Biochemist: An arginine projects from a helix in the middle of this site, flanked by tyrosines and aliphatic side chains. The target is an HNH endonuclease from Clostridium, and its partner is a helical minibinder of 69 residues.

Target: MEQCKVCGKNLDIKVHDIIKRNQCSVMSQAPINKVCLCSKHSRYALDVRSKLYLQKKLFKLFSKKYYHKDEIEQLLRIDREDVDNLVRNLNWKKEGYENMEIIKTCMGGILYAK

Starting binder: SLKELLEQLKKQPTKETLKQVLKELNYIVENGSEKEQDEAMEAFEKTVVSVGLSFEVLQEMDDDEFFKF

Modelled complex:
Amino acid sequence: MEQCKVCGKNLDIKVHDIIKRNQCSVMSQAPINKVCLCSKHSRYALDVRSKLYLQKKLFKLFSKKYYHKDEIEQLLRIDREDVDNLVRNLNWKKEGYENMEIIKTCMGGILYAK
Amino acid sequence: SLKELLEQLKKQPTKETLKQVLKELNYIVENGSEKEQDEAMEAFEKTVVSVGLSFEVLQEMDDDEFFKF
């Protein structure tokens, strides 16, 4: 049963991406990037407040300093091809990919909190 | 006003100030024209990006506080 994140009603609900495909195409596949909104609230609730919300959730999800590709795959619930695309331009260490670089990429290259 | 609250957010980027900004933004969203809403959302985004809120402020916010009017 889907409810609007703003008002809690379940009428005219659509699922929206917080980070749009043109900002980070991989996030179109990630459940954490989805928010349910009614038609009344869809226009304006997808602005920076939803991005702050998403960044908070990503920071909780990626609370360790480093992650390997299989961990990113499991945490974001995306397939390996999407993980490879997500991290293609990130610096790799033997410990893995740095959490803040993963989060920044998921956010489309901008951190809204630092 | 939103302008005054955004200036306050720049000076005091606290959870309390952020919540005051969100309350005023919600008012504009509910009562303003489409243009007024767009201008308000753009001003809010520019301020947030320029201020650089701390992760601590975000962690203090309940999930509902980002969206509930």
């Amino acid at each position: 049963m889907e409810q609007c994140k703003v008002c809690g009603k379940n009428l005219d609900i659509k699922v929206h991406d917080i980070i749009k495909r043109n900002q980070c195409s991989v996030m179109s596949q990630a459940p954490i990037n989805k928010v349910c909104l009614c038609s009344k609230h869809s226009r304006y609730a997808l602005d920076v407040r939803s991005k702050l919300y998403l960044q908070k959730k990503l920071f909780k999800l990626f609370s360790k300093k480093y992650y390997h590709k299989d961990e990113i795959e499991q945490l974001l619930r995306i397939d390996r091809e999407d993980v490879d695309n997500l991290v293609r331009n990130l610096n790799w260490k033997k410990e893995g990919y740095e959490n803040m670089e993963i989060i920044k990429t998921c956010m489309g290259g901008i951190l809204y909190a630092k | 006003s939103l302008k005054e609250l955004l200036e306050q957010l720049k000076k005091q980027p606290t959870k309390e100030t952020l919540k005051q900004v969100l309350k005023e933004l919600n008012y504009i969203v509910e009562n303003g024209s489409e243009k007024e809403q767009d201008e308000a959302m753009e001003a809010f985004e520019k301020t947030v990006v320029s201020v650089g809120l701390s992760f601590e402020v975000l962690q203090e916010m309940d999930d509902d506080e980002f969206f509930k009017f």

Structural biologist: Nothing here is measured; both the structures and the effects on binding are computed. Each design adds mutations to the binder and is compared with its parent, the best design so far.

Biochemist: Binder Leu58, in helix 4, rests against target Leu52, Lys56 and Ala113. With p.Leu58Ile, which way would binding move?

Structural biologist: Probably nowhere; the prediction stays flat, and leucine is retained. Isoleucine keeps target Lys56 and Ala113 but loses Leu52. A new contact between binder Gln59 and target Phe59 may compensate.

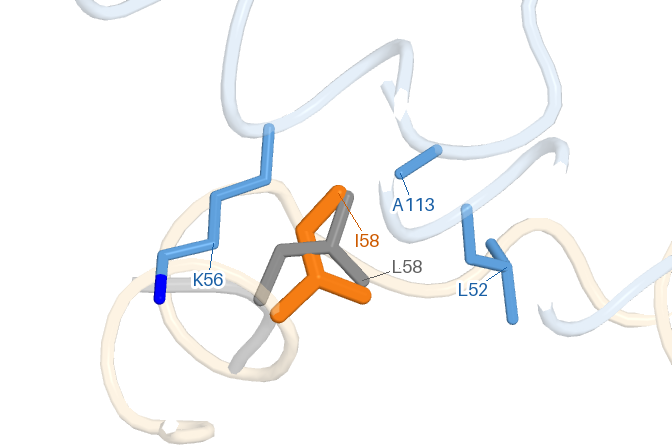
The p.Leu58Ile site, with the old side chain gray, the new one orange, and target Leu52, Lys56 and Ala113 blue. The close-ups each come from a single predicted structure, whose polar contacts are dashed; a bond that most other predictions lack is treated as absent in the text.

Biochemist: Binder Met41 in helix 3 touches target Tyr44 and Asp47, while binder Phe66 in helix 5 covers target Leu52, Tyr53 and Lys56. What would you expect from p.Met41Asn/p.Phe66Val?

Structural biologist: Expect weaker binding, so neither is kept. The asparagine hydrogen-bonds to the backbone of target Val48, but the valine reaches only target Arg49. Reduced nonpolar coverage is a plausible cause, and either mutation could contribute.

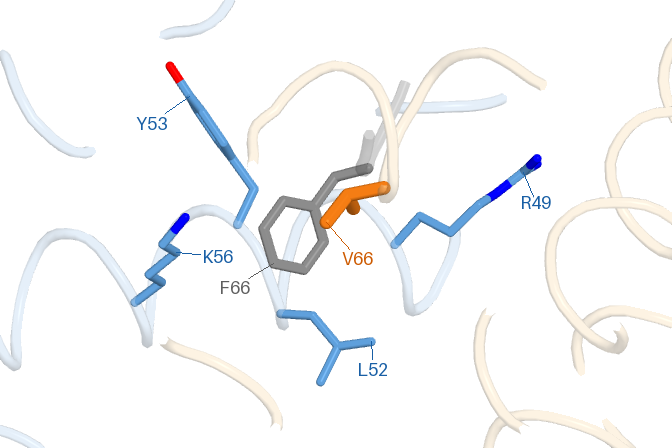
The p.Phe66Val site with target Arg49, Leu52, Tyr53 and Lys56.

Biochemist: Binder Val48 meets target Val48, Leu52 and Tyr112, and binder Phe55 meets target Phe59. Does changing both along with binder Phe66, as p.Val48Tyr/p.Phe55Asp/p.Phe66Ile, disrupt association?

Structural biologist: Yes, severely in the prediction, and the design is dropped. The tyrosine adds a hydrogen bond to the backbone of target Tyr112, but the isoleucine touches only target Arg49, and the aspartate puts a charge beside target Phe59. Losing both phenyl rings may outweigh the added bond.

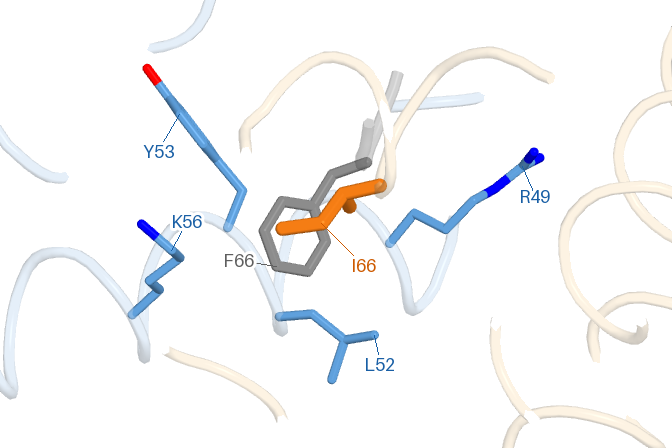
The p.Phe66Ile site with target Arg49, Leu52, Tyr53 and Lys56.

Biochemist: Binder Glu30 in helix 2 forms a salt bridge with target Lys40, and binder Leu58 still sits against target Leu52. Could you tell me whether p.Glu30Gln/p.Leu58Phe is likely to hurt?

Structural biologist: It is predicted to hurt badly and is discarded. Glutamine finds no lasting partner. Phenylalanine reaches further, to target Gln55 and Phe59, but binder Leu53 loses target Leu52. The ring may crowd its neighbours, or the missing charge may be responsible.

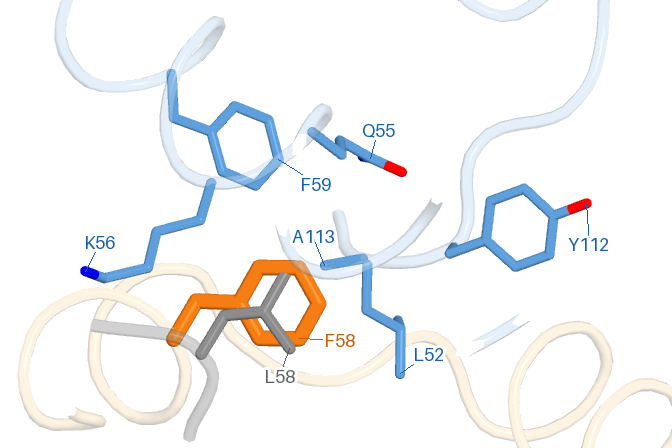
The p.Leu58Phe site with target Leu52, Gln55, Lys56, Phe59 and Ala113.

Biochemist: Binder Leu25 in helix 2 leans on target Arg49, and binder Glu45 in helix 3 on target Val48. How does p.Leu25Val/p.Glu45Ser stack up against the starting design?

Structural biologist: Ahead on predicted binding, so it becomes the best design so far. Valine only grazes target Asp47 and Arg49, serine keeps target Val48, and binder Met41 gains target Leu46. Smaller side chains may let the helices settle differently, though the contacts offer no clear explanation.

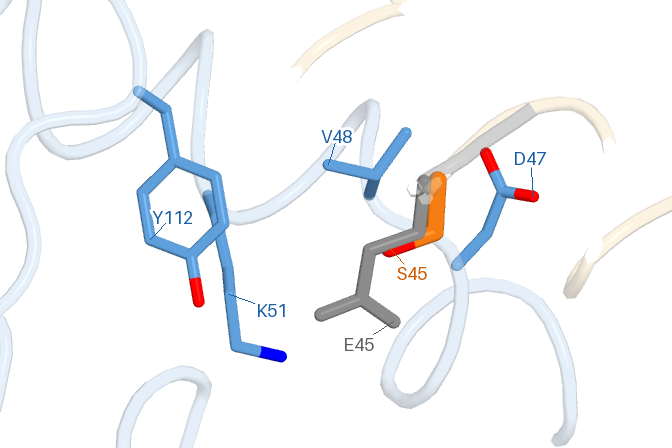
The p.Glu45Ser site with target Asp47, Val48, Lys51 and Tyr112.

Biochemist: Target Arg43 takes a hydrogen bond from binder Gln37 and a salt bridge from binder Asp38. Binder Phe55 now touches target Phe59, Met100, Ala113 and Lys114. Where would p.Gln37His/p.Asp38Glu/p.Phe55Met move binding?

Structural biologist: Hardly anywhere, by the prediction, and it isn't adopted. Histidine rests on target Arg43, glutamate loses the bridge, and methionine trades target Met100 for Gln55. Those polar links to the arginine may be dispensable, or their loss may be offset.

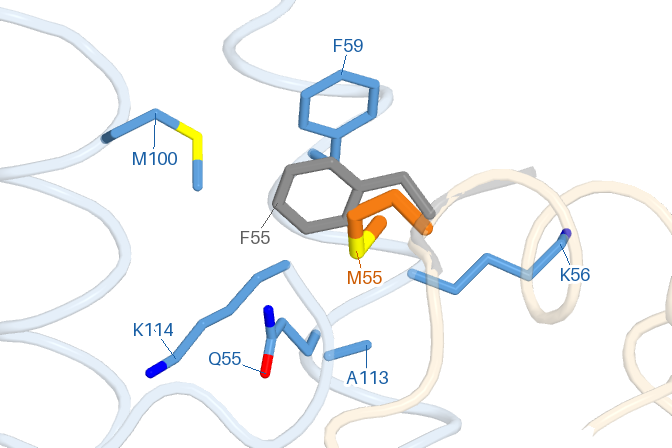
The p.Phe55Met site with target Gln55, Phe59, Met100, Ala113 and Lys114.

Biochemist: Binder Glu30 now hydrogen-bonds to target His41. In the binder's loops, Leu53 touches target Leu52 and pairs backbones with target Lys114, while Met61 skims target Lys56. What should I expect from p.Glu30Ala/p.Leu53Glu/p.Met61Val?

Structural biologist: Expect much weaker binding; none is carried forward. Alanine cannot make the side-chain hydrogen bond, and the new glutamate loses both target Leu52 and the backbone pairing. The valine changes little. A charge probably suits that nonpolar spot poorly, but its effect isn't isolated.

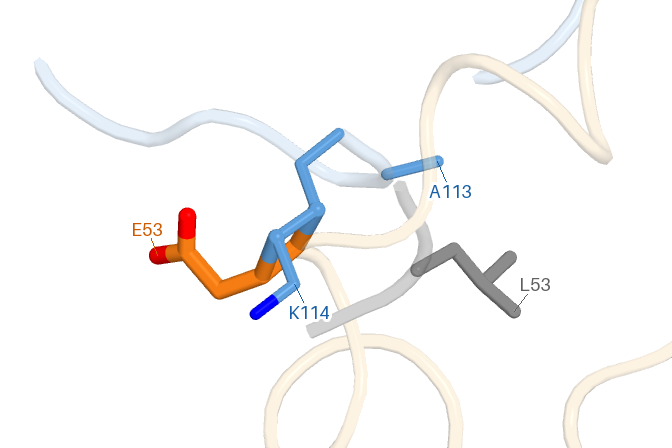
The p.Leu53Glu site with target Ala113 and Lys114, the old binder overlaid on the new pose.

Biochemist: Binder Phe66 covers target Leu52, Tyr53 and Lys56, and its backbone hydrogen-bonds to target Arg49. Does p.Phe66Val alone disrupt association?

Structural biologist: Yes, modelled binding falls steeply, so phenylalanine stays. Valine touches target Arg49, Leu52 and Tyr53 but loses Lys56 and the hydrogen bond. A short, branched side chain apparently cannot fill the space the ring occupies.

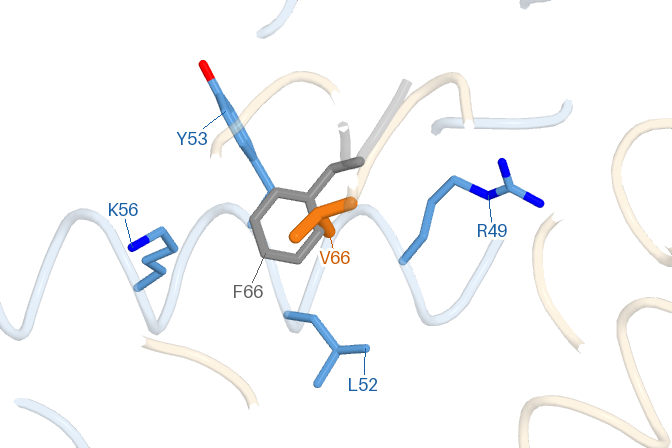
The lone p.Phe66Val mutation with target Arg49, Leu52, Tyr53 and Lys56.

Biochemist: Binder Leu22 in helix 2 lies against target Arg49. Could you say whether p.Leu22Ile is likely to hurt?

Structural biologist: Yes, the prediction is weaker, and leucine stays. Isoleucine only brushes the arginine. Branching nearer the backbone probably fits less well against that long side chain, even with size unchanged.

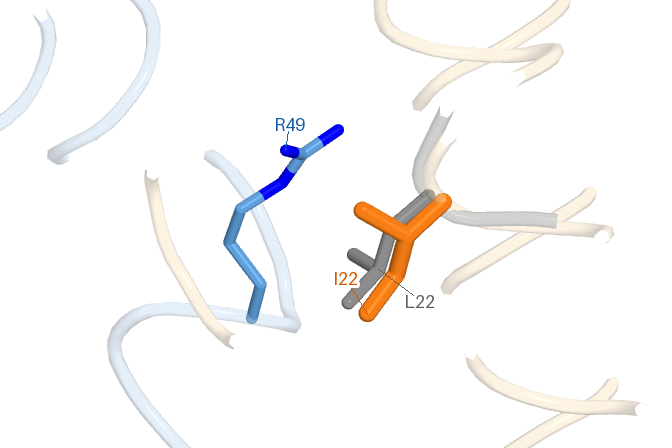
The p.Leu22Ile site with target Arg49.

Biochemist: Binder Phe67 in helix 5 sits among target Lys5, Val6, Arg49, Ser50 and Tyr53. How does p.Phe67Trp compare with the best design so far?

Structural biologist: It comes out ahead in the prediction and is carried forward. Tryptophan keeps most of those neighbours and adds target Val35 and Tyr44. Its larger ring system seems to fill room that phenylalanine leaves empty.

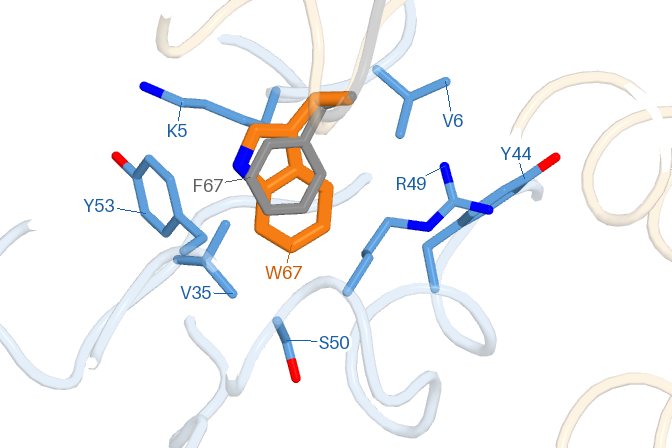
The p.Phe67Trp site with target Lys5, Val6, Val35, Tyr44, Arg49, Ser50 and Tyr53.

Biochemist: Binder Ser45 touches target Val48. If p.Ser45Glu restores the original residue, which way does binding go?

Structural biologist: Computed binding stays about level, so serine remains. Glutamate makes the same contact. This hints that the earlier gain owes more to binder Val25, although the background now differs.

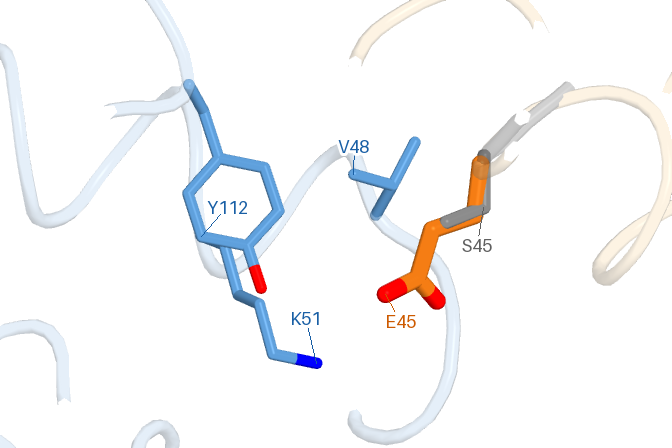
The p.Ser45Glu site with target Val48, Lys51 and Tyr112.

Biochemist: Binder Glu30 now hydrogen-bonds to target Tyr44, and binder Leu58 and Phe66 both reach target Leu52 and Lys56. What would you expect of p.Glu30Thr/p.Leu58Val/p.Phe66Leu?

Structural biologist: Expect weaker binding, so it is set aside. Threonine has no stable contact, and both smaller hydrophobic residues keep target Leu52 but lose Lys56. Shorter reach could matter at any of these positions.

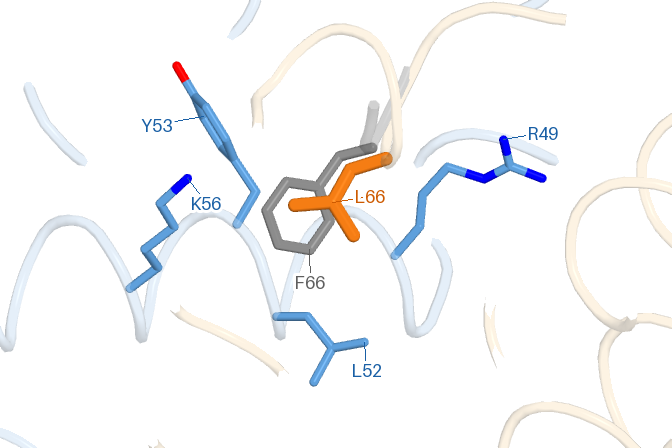
The p.Phe66Leu site with target Arg49, Leu52, Tyr53 and Lys56.

Biochemist: Binder Phe44 in helix 3 lies over target Asp47 and Val48. Does p.Phe44Tyr disrupt association?

Structural biologist: Yes, predicted association weakens, and phenylalanine is kept. Tyrosine adds a hydrogen bond to target Asp47, but binder Glu30 loses its bond to target Tyr44, and binder Asp63 its salt bridge to target Lys56. Accommodating the hydroxyl may cost more than its bond returns.

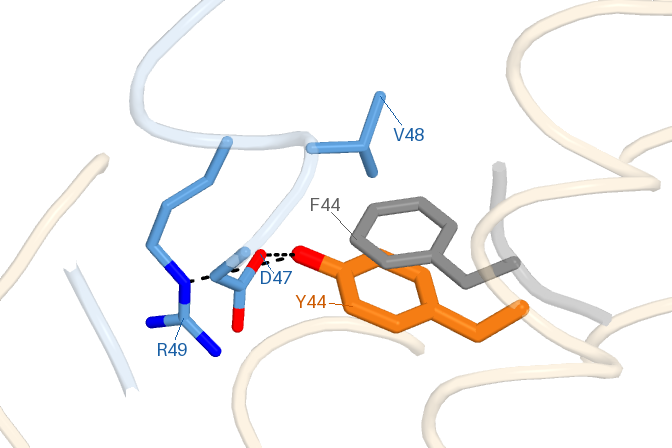
The p.Phe44Tyr site with target Asp47, Val48 and Arg49.

Biochemist: Binder Asn26 hydrogen-bonds to target Arg49, binder Val49 touches target Tyr112, and binder Phe55 sits by target Phe59. Is p.Asn26Ser/p.Val49Leu/p.Phe55Met likely to hurt?

Structural biologist: No, it is predicted to help, and all three are kept. Serine preserves the bond and adds target Tyr44, leucine stays on target Tyr112, and methionine contacts target Gln55, Phe59, Ala113 and Lys114. Helix 2 may sit better, since binder Glu30 gains a bond to target His41, and the backbone of binder Leu22 one to target Arg49. No single mutation can be credited.

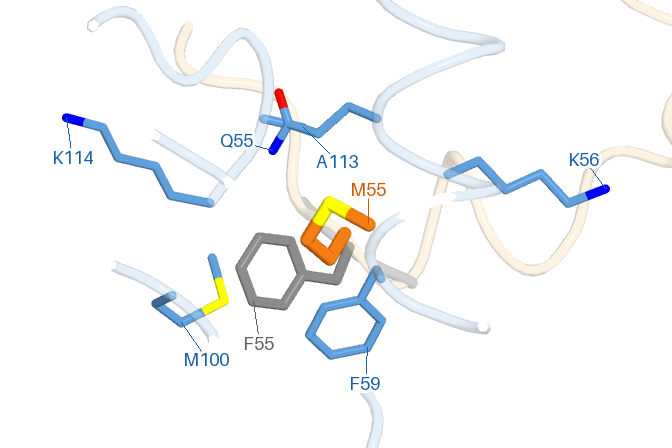
The p.Phe55Met site with target Gln55, Lys56, Phe59, Met100, Ala113 and Lys114.

Biochemist: Binder Glu30 now bonds to both target His41 and Tyr44, while binder Glu34 in helix 3 just reaches target Arg43. How does p.Glu30Met/p.Glu34Lys stack up?

Structural biologist: Behind the best design so far in predicted binding, so it is dropped. Methionine makes no persistent contact, and lysine brings a positive charge near target Arg43. Lost hydrogen bonds and repulsion are both plausible causes.

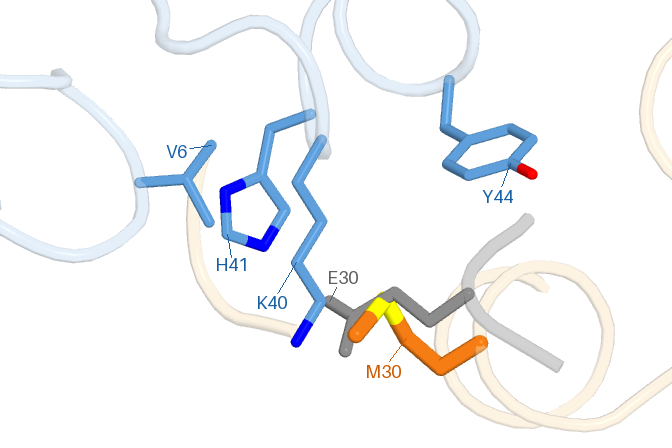
The p.Glu30Met site with target Val6, Lys40, His41 and Tyr44.

Biochemist: Binder Glu30 therefore keeps those bonds, and binder Ser54, in a loop, lightly touches target Ala113 and Lys114. Which direction would binding take with p.Glu30Tyr/p.Ser54Ala?

Structural biologist: Sharply downward in the prediction, so neither is kept. Both new residues make only glancing contacts, and the binder shifts, with its Ser26 and Val29 leaving target Tyr44. The bulky tyrosine may displace helix 2, though the alanine could contribute.

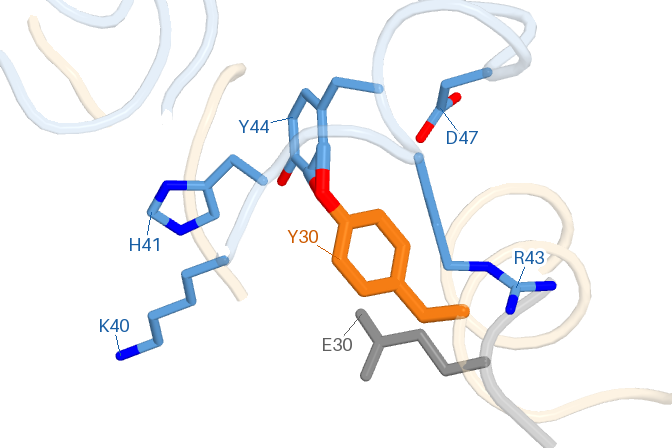
The p.Glu30Tyr site with target Lys40, His41, Arg43, Tyr44 and Asp47, the old binder overlaid on the new pose.

Biochemist: Which design is best overall?

Structural biologist: The one carrying p.Leu25Val/p.Asn26Ser/p.Glu45Ser/p.Val49Leu/p.Phe55Met/p.Phe67Trp. Its predicted binding is far better than the starting design's, and its interface is modelled with confidence.

Final binder: SLKELLEQLKKQPTKETLKQVLKEVSYIVENGSEKEQDEAMEAFSKTVLSVGLSMEVLQEMDDDEFWKF

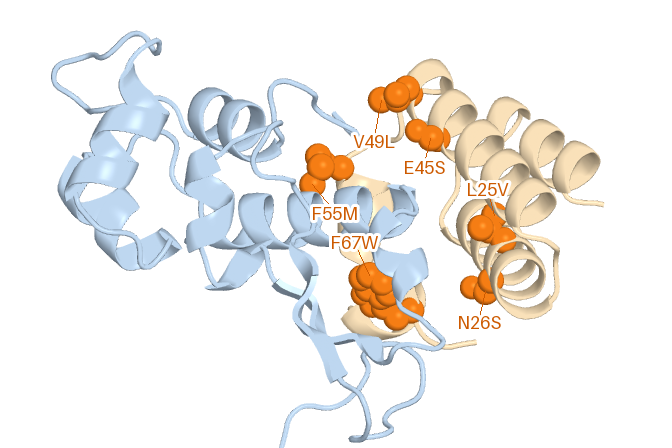
The final complex, with the target pale blue, the binder pale orange, and side chains that differ from the start as orange spheres.

Biochemist: What does this target want from a binder?

Structural biologist: The predictions favor large aromatics on binder helix 5: Phe66 over target Leu52, Tyr53 and Lys56, and Trp67 reaching target Val35 and Tyr44. Single mutations also support binder Leu22 against target Arg49, and binder Phe44, without a hydroxyl, over target Asp47 and Val48.

Combined mutations suggest, less firmly, keeping binder Glu30 for target His41 and Tyr44, and nonpolar side chains at binder positions 53, 55 and 58 for the patch around target Leu52 and Phe59. Small residues at binder positions 25 and 26 accompany gains, while position 45 accepts serine or glutamate.

The predictions disfavor shrinking binder Phe66, and probably also putting acids on the nonpolar patch or a positive charge beside target Arg43. They give little reason to add a contact that costs others already in place.